Design review: a minibinder against a DUF3277 family protein

The starting design is a helical minibinder of 94 residues, modelled against a DUF3277 family protein from Silvanigrellales. All structures and changes in binding described here come from computation, not from experiment.

Target sequence: MAIATYSPKDVKVIIGIAPMIGFADGSFVDIEFNEEAFKPFTGADGNHARTKNANESGKITIKLSQTSPCNDILSVIHNVDRETGNGIVPIIIKDNYGTTLVVGAECYIEKSPKIGYGKEIEAREWVFYVAKLKMHLGGNNVYGQLYDGGNK

Starting design: SDSLEEKMEEALQAMAPPSPGKAKEIAAGIREIFREYGLPPAEEFQRAFAKASYEDKVEIVRKANKLLRAFENGDESALEAAEELAEKLREVFQ

Predicted complex (target, then binder):
Amino acid sequence: MAIATYSPKDVKVIIGIAPMIGFADGSFVDIEFNEEAFKPFTGADGNHARTKNANESGKITIKLSQTSPCNDILSVIHNVDRETGNGIVPIIIKDNYGTTLVVGAECYIEKSPKIGYGKEIEAREWVFYVAKLKMHLGGNNVYGQLYDGGNK
Amino acid sequence: SDSLEEKMEEALQAMAPPSPGKAKEIAAGIREIFREYGLPPAEEFQRAFAKASYEDKVEIVRKANKLLRAFENGDESALEAAEELAEKLREVFQ
Repeated sequence: MAIATYSPKDVKVIIGIAPMIGFADGSFVDIEFNEEAFKPFTGADGNHARTKNANESGKITIKLSQTSPCNDILSVIHNVDRETGNGIVPIIIKDNYGTTLVVGAECYIEKSPKIGYGKEIEAREWVFYVAKLKMHLGGNNVYGQLYDGGNK
Repeated sequence: SDSLEEKMEEALQAMAPPSPGKAKEIAAGIREIFREYGLPPAEEFQRAFAKASYEDKVEIVRKANKLLRAFENGDESALEAAEELAEKLREVFQ
């Protein structure tokens, strides 16, 4: 069995027209649906059903180093949005060492980072609301290599 | 909201069962739009954007938003918006 390798530098994040660089240490991208996809129901006679939730919204949190040049463009996107209401952008996230793909066609900055300055470089957390979150969660390409003849 | 979202949704659905090549094709399509209209590589873009005046930063973002909206709507003005953005970027990034 081959040892799987994951590199954070092979996770690509594109927001609007801008590819993101200069991520913070540790967990730098978080993606989640806001609500559960289905709600179970059990009737009084013991029958089972479920309702499908039409709400496919989610949140994407991007953590940039305070030194990242991308803080500039995200700040301007957010400021223009505050002034004009025009700041809805697409977001694409792809893991190039795997098959994970996340797409949000209509996203906006819901929460800009809390800012602090100290002796250490700090993370800046940009929170995006995603109206319709689409994701395919895949594994690492090493396991795909075992099934796919060793290609990345 | 349909054209860009449709491309992204089609690519997501086409990747089930997953195909890394298909995800790369969509990302390449977005980059091709930027390359066709003279946009610089990502790192050069970010470095140059950071150095631009605030007024130029705002104008670049407004033109980018106009392009993205025109693209989403399948609007014929998307080519015109892309040329406007490219011209502004050449002006600012010199």

The binder's third and fourth helices lie against a target helix and its neighbouring loops. Binder residues Phe45, Phe49 and Val61 cover a hydrophobic strip formed by target Ile73, Val76, Ile77 and Val80, while binder Ala64 and Leu68 meet target Ile17. Around them, binder Gln46, Tyr54 and Asn65 make hydrogen bonds, and Lys57 and Arg62 make salt bridges. The first helix rests on target Ile92, Leu101 and Lys134 to His136. Each round is compared with the baseline, the best design up to that point.

Round 1. Binder Lys57 to Thr underperforms the baseline in silico by a wide margin. The lysine, on the fourth helix, lies against target Val76 and forms a salt bridge with target Asp72. With threonine, the binder has no reliably predicted position on the target. A short, neutral side chain probably cannot replace the lysine's reach or charge, and the edit is dropped.

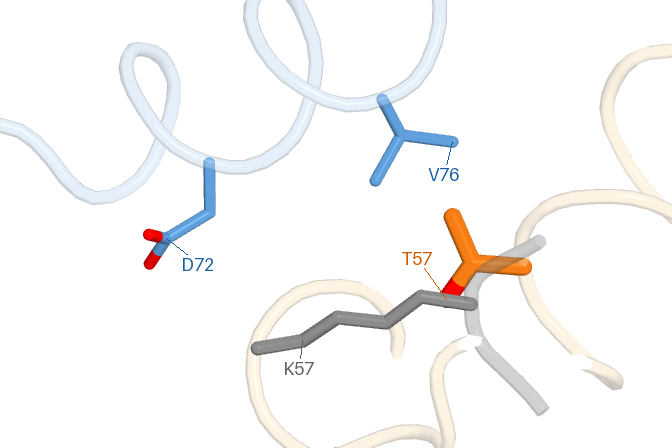
Lys57 to Thr, with the old side chain in gray, the new one in orange, and target Asp72 and Val76 in blue. Dashes in these pictures mark polar contacts in a single prediction; the description keeps to bonds found in a majority of the models.

Round 2. Leu12 to Met, Val58 to Ala and Leu85 to Ile together underperform in silico. In the baseline, binder Leu12 rests on target Lys134, Met135 and His136, Val58 grazes target Val76 and Val80, and Leu85 just reaches target Ile17. The variant's placement is uncertain, so its contacts cannot show which edit is responsible. None is kept.

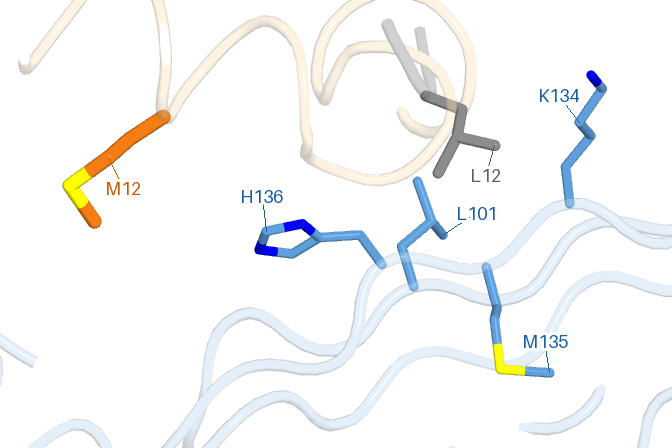
Leu12 to Met, overlaid on the earlier pose, with target Leu101, Lys134, Met135 and His136.

Round 3. With Leu12 to Arg and Tyr54 to Asp, the design heavily underperforms in silico, and both edits are discarded. The first puts a charge where leucine meets target Lys134 to His136. The second shortens the fourth-helix side chain that hydrogen bonds to target Asn79. Either could be disruptive, but no dependable pose emerges and their effects cannot be separated.

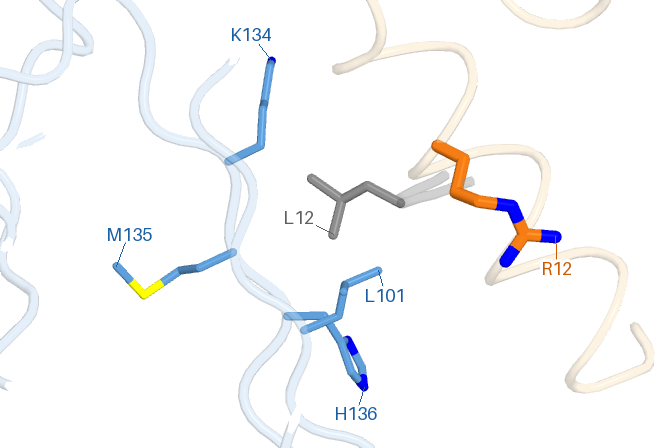
Leu12 to Arg, overlaid on the earlier pose, near target Leu101 and Lys134 to His136.

Round 4. Glu9 to Lys, paired with Phe45 to Tyr, underperforms in silico. Binder Glu9 has no lasting target contact, whereas Phe45 sits against target Ile73. The variant cannot be placed with confidence. Pushing a hydroxyl into a hydrophobic contact is a plausible cost, although the charge reversal on the first helix may also matter. The baseline stands.

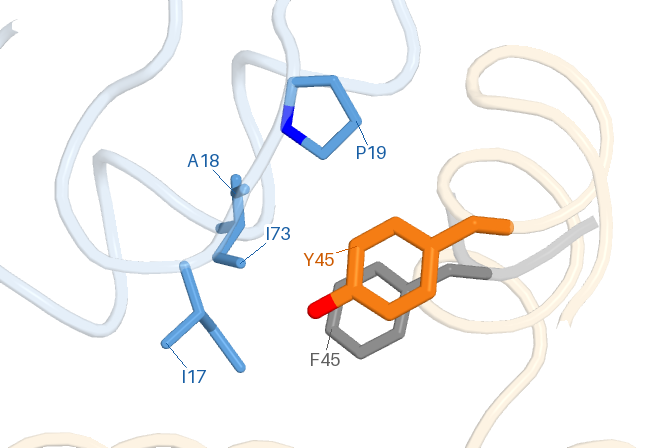
Phe45 to Tyr among target Ile17, Ala18, Pro19 and Ile73.

Round 5. Ser1 to Ala runs level with the baseline in silico and is not adopted. Neither residue at the binder's amino terminus holds a contact with the target, which fits the result. Elsewhere, binder Leu68 loses touch with target Gly16 at no apparent cost.

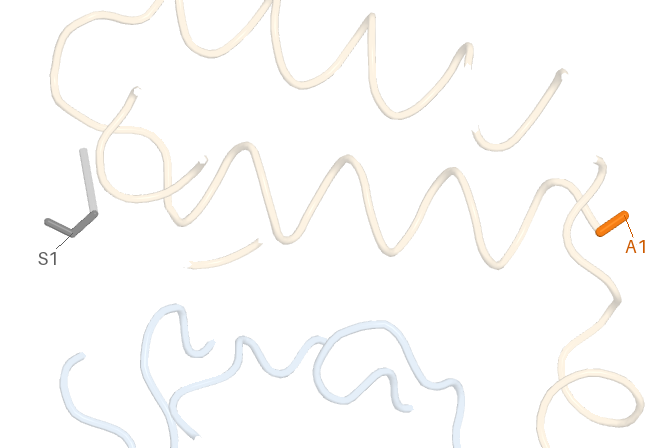
Ser1 to Ala, with the old binder overlaid on the new pose and no target residue near enough to draw.

Round 6. Combining Lys57 to Val with Arg62 to Tyr gives a design that greatly underperforms in silico. The edits remove two salt bridges from the fourth helix, Lys57 with target Asp72 and Arg62 with target Glu83, and alter the side chains covering target Val76 and Val80. No trustworthy pose remains. Lost charge pairing is a likely cause, though this round cannot divide the blame. Both edits are dropped.

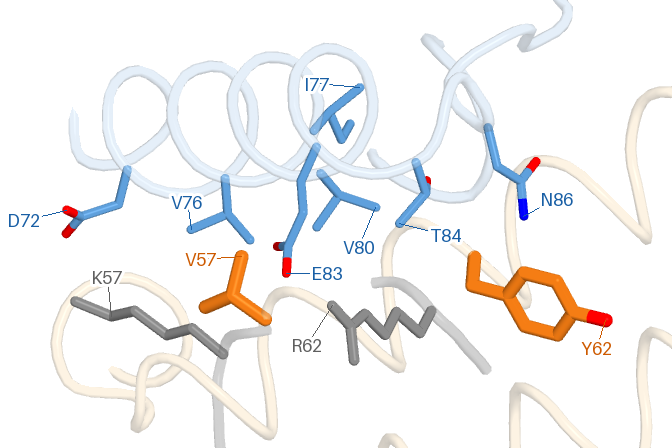
Lys57 to Val and Arg62 to Tyr, overlaid on the earlier pose, along target Asp72, Val76, Val80 and Glu83.

Round 7. Phe34 to Met makes little difference in silico. This second-helix position only brushes target Ile17 with either side chain, so the ring seems to add little to the interface. Binder Leu68 again slips away from target Gly16, and the baseline keeps Phe34.

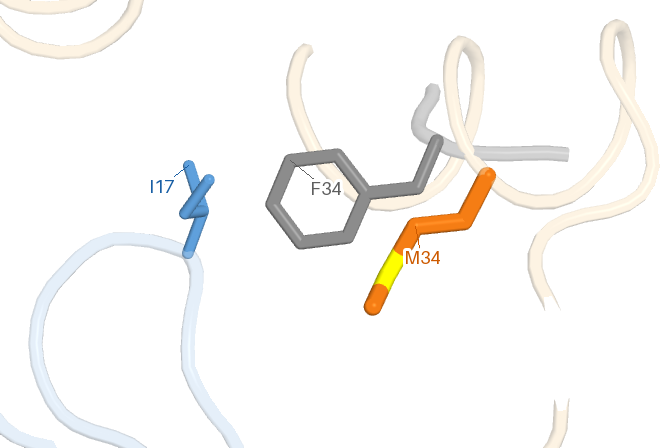
Phe34 to Met beside target Ile17.

Round 8. Phe34 to Leu roughly matches the baseline in silico. Leucine gives up the faint contact with target Ile17, and the binder settles somewhat differently. The position appears to tolerate several hydrophobic side chains without favouring any, and the edit is not carried forward.

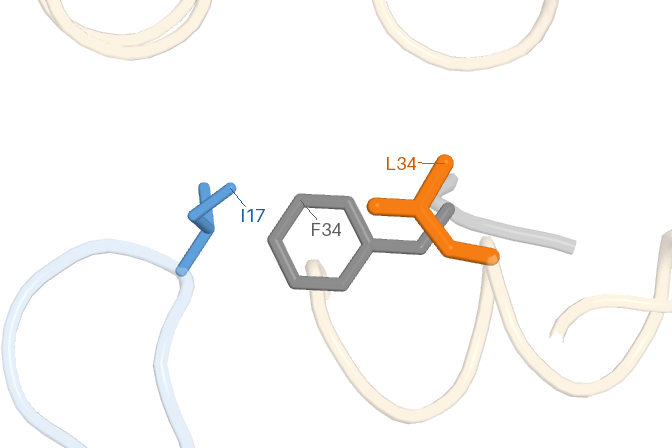
Phe34 to Leu, shown with target Ile17.

Round 9. Lys57 to Val, now alone, underperforms severely in silico and is rejected. The binder again has no reliable placement, so this edit is enough to produce a loss like that of round 6, and the effect of Arg62 to Tyr stays unknown. Valine might seem a suitable neighbour for target Val76, but like threonine it is short, branched close to the backbone and unable to form a salt bridge with target Asp72. Such branching is also less favourable in a helix.

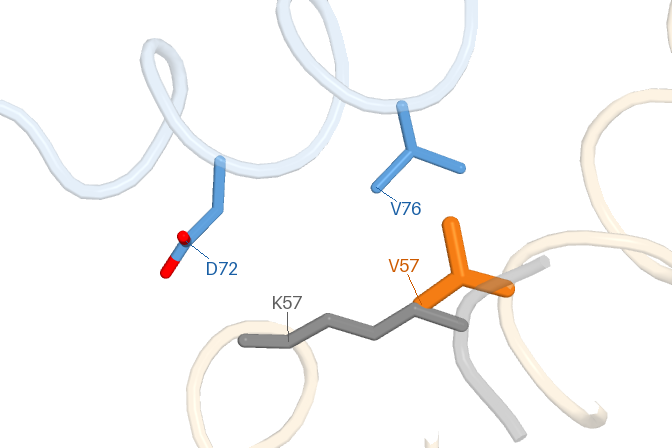
Lys57 to Val, overlaid on the earlier pose, with target Asp72 and Val76.

Round 10. Gln46 to Tyr outperforms the baseline in silico and is carried forward. On the third helix, both residues hydrogen bond to the backbone of target Pro19 and lie against target Ile21, Pro69 and Cys70. The partners are unchanged, although the binder shifts on the target. The broad, rigid ring may fill this largely nonpolar site better while still supplying a hydrogen bond donor.

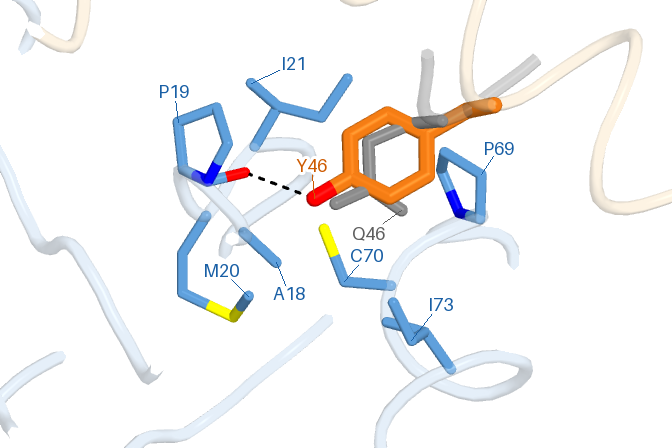
Gln46 to Tyr, surrounded by target Pro19, Ile21, Pro69 and Cys70.

Round 11. With Lys7 to Val, the design outperforms in silico and becomes the baseline. Lysine at this first-helix position touches target Pro19, and valine keeps that contact while adding target Ile14. A compact hydrocarbon probably suits these two nonpolar partners better than a long chain ending in a charge.

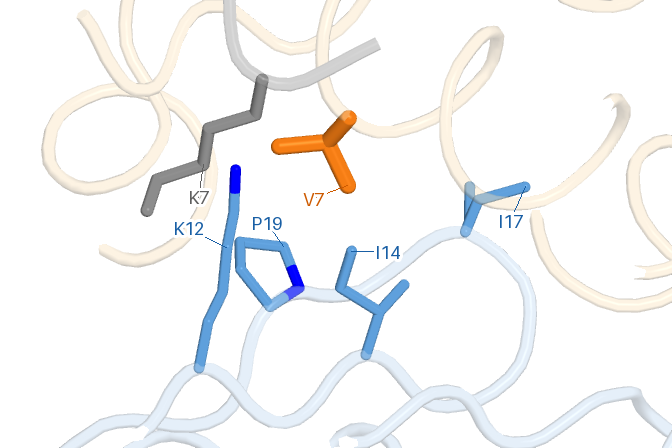
Lys7 to Val, with the old binder overlaid on the new pose, near target Lys12, Ile14, Ile17 and Pro19.

Round 12. Asn65 to Phe comes out about even in silico. The asparagine, on the fourth helix, hydrogen bonds to the backbone of target Asn86. Phenylalanine trades that bond for packing against target Ile77, Val80, Asn86, Gly87 and Val89. Meanwhile, binder Val58 and Val61 lose target Val80, and Leu68 loses target Gly16. The ring's gains seem to be offset by these losses, and Asn65 stays.

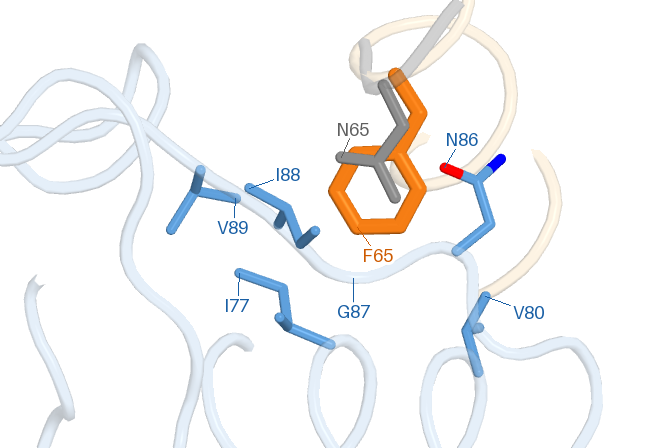
Asn65 to Phe among target Ile77, Val80, Asn86, Gly87 and Val89.

Round 13. Arg69 to Glu leaves performance in silico essentially unchanged. The arginine only skims target Asn86 from the fourth helix, and glutamate finds no stable partner. A salt bridge appears between binder Asp2 and target Lys12, but without a net benefit, so the baseline retains Arg69.

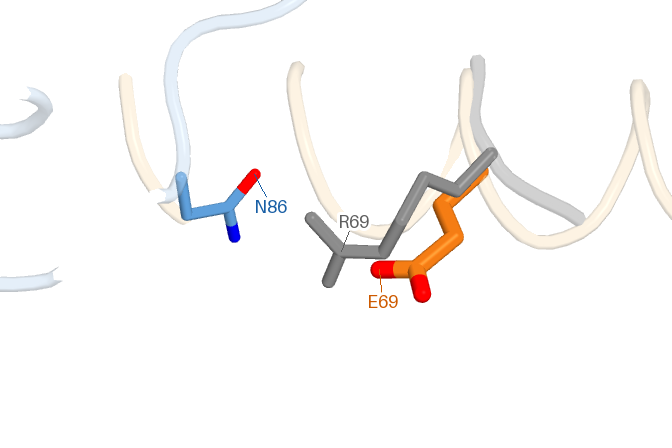
Arg69 to Glu next to target Asn86.

Round 14. Leu68 to Phe outperforms in silico and is kept. Both side chains reach from the fourth helix to target Gly16 and Pro90, where a flat ring may lie better against exposed backbone and proline. The surroundings also adjust: binder Val7 and Phe45 gain target Ile17, and Asp2 pairs with target Lys12, while binder Ala14 and Ala64 lose target Val103 and Ile17, respectively. The gain could come from the ring or from this resettling.

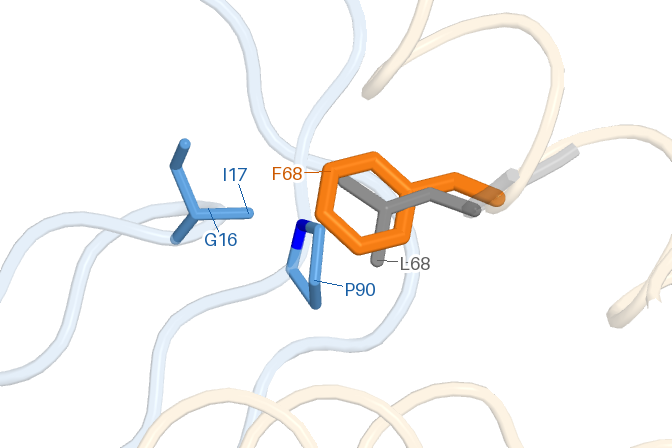
Leu68 to Phe with target Gly16, Ile17 and Pro90.

Round 15. Lys57 to Gln underperforms the baseline in silico. Glutamine still lies against target Val76, but both the packing and the salt bridge with target Asp72 disappear. A new contact between binder Tyr46 and target Ala18 does not make up the difference. Together with threonine and valine, this suggests that pairing with Asp72 is central to the lysine's value, and Lys57 remains.

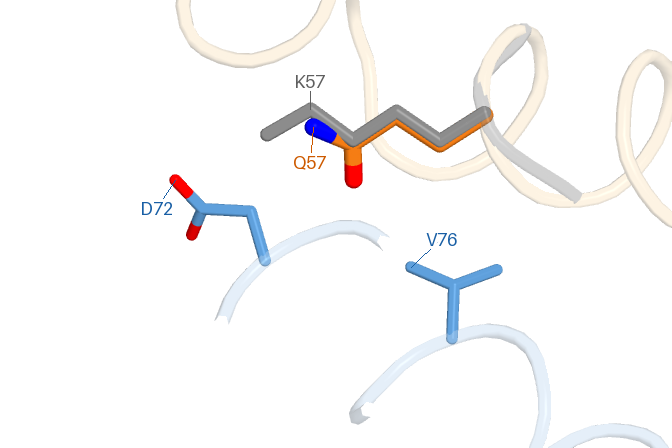
Lys57 to Gln beside target Asp72 and Val76.

Round 16. Ala11 to Ser and Glu72 to Arg jointly outperform in silico, and both enter the baseline. Binder Ala11 makes only glancing contact with target Gly16, Pro90 and Ile92, whereas serine hydrogen bonds to the Gly16 backbone. Binder Glu72 sits against the like charge of target Glu106, and arginine turns that probable repulsion into a salt bridge. Nearby, binder Arg69 moves its hydrogen bond from the backbone of target Ile88 to Asn86, binder Asn65 loses its packing against Asn86, and binder Ala64 regains target Ile17. Both edits make chemical sense, but neither is tested alone.

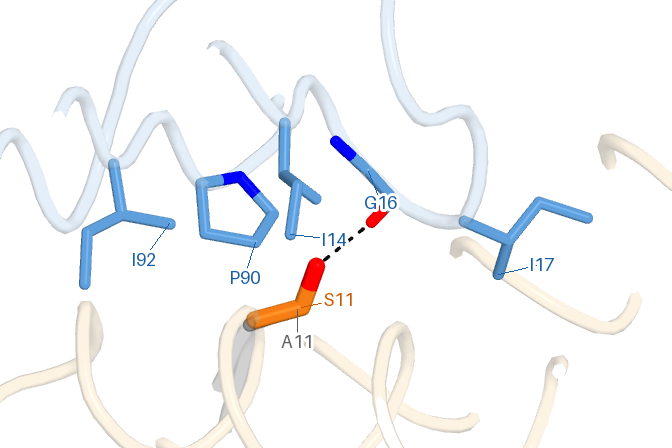
Ala11 to Ser near target Ile14, Gly16, Ile17, Pro90 and Ile92.

Round 17. Asp2 to Ile performs on a par with the baseline in silico. Near the binder's amino terminus, a salt bridge with target Lys12 gives way to hydrophobic contact with target Pro19. Binder Val7, Met15 and Phe45 also lose target Ile14, Ala105 and Ile17, respectively. The exchange appears to balance out, and the edit is set aside.

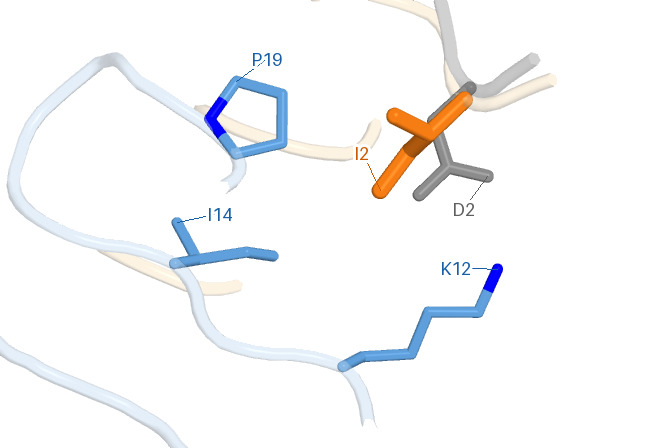
Asp2 to Ile with target Lys12, Ile14 and Pro19.

Round 18. The design carrying Met15 to Val, Pro41 to Thr and Glu43 to Gly outperforms in silico, and all three edits are kept. Binder Met15 touches target Pro90 and Ala105, while valine retains only Pro90. Binder positions 41, in a loop, and 43, on the third helix, have no persistent target contact before or after, and Ala42 between them loses target Pro19. These contacts do not explain the gain, and no single edit can be credited.

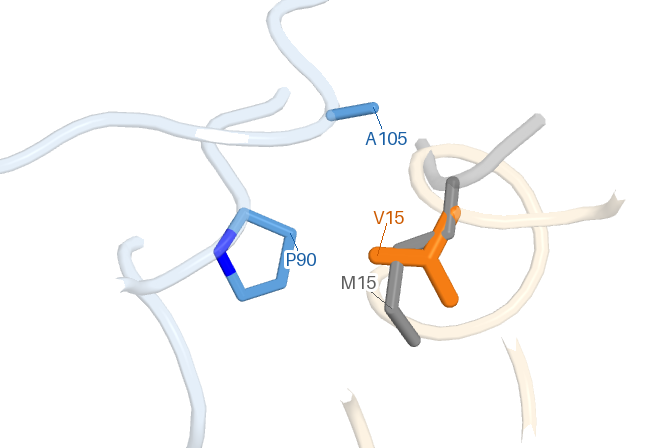
Met15 to Val beside target Pro90 and Ala105.

The best design is the one from round 18, which far outperforms the start in silico. It carries Lys7 to Val, Ala11 to Ser, Met15 to Val, Pro41 to Thr, Glu43 to Gly, Gln46 to Tyr, Leu68 to Phe and Glu72 to Arg, and its interface is predicted with confidence.

Final design: SDSLEEVMEESLQAVAPPSPGKAKEIAAGIREIFREYGLPTAGEFYRAFAKASYEDKVEIVRKANKLFRAFRNGDESALEAAEELAEKLREVFQ

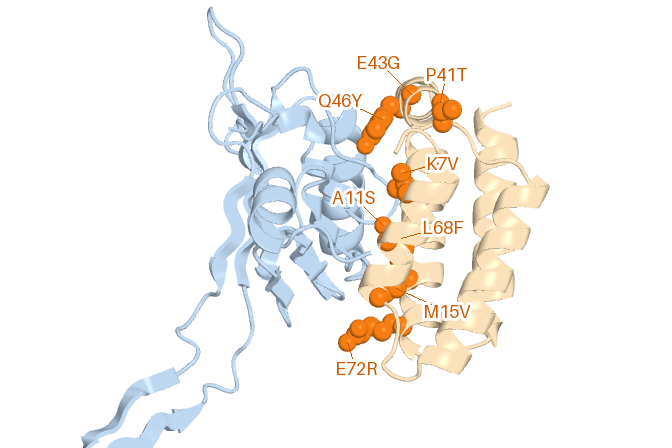
The whole final complex, with the target in pale blue, the binder in pale orange and the side chains that differ from the start as orange spheres.

Against this target, the predictions favour hydrophobic cover over two areas. On the target helix, binder Phe45, Phe49, Val58 and Val61 cover the strip from Ile73 to Val80. On the loop side, binder Leu4, Met8, Phe45, Ala64, Leu85 and Leu89 gather around target Ile17. Single edits support a compact nonpolar residue at binder position 7, a ring that can donate a hydrogen bond at 46, and an aromatic ring at 68.

Around this core, the predictions favour complementary charges, most clearly binder Lys57 against target Asp72. Binder Arg72 facing target Glu106 and Ser11 bonding to target Gly16 are supported as a pair. The final model also pairs binder Glu10 with target Lys12 and Lys94, and holds hydrogen bonds from binder Tyr54 to target Asn79 and from binder Asn65 and Arg69 to target Asn86.

The clearest thing to avoid is a neutral replacement for Lys57, since every one tried underperforms in silico. Tyrosine at binder position 45, aspartate at 54 and replacements for Leu12 deserve caution, though they appear only in combined edits. The edits tried at positions 1, 2, 34 and 69 bring no predicted gain, and neither does a bulky ring at 65, whose new contacts come with the loss of existing ones.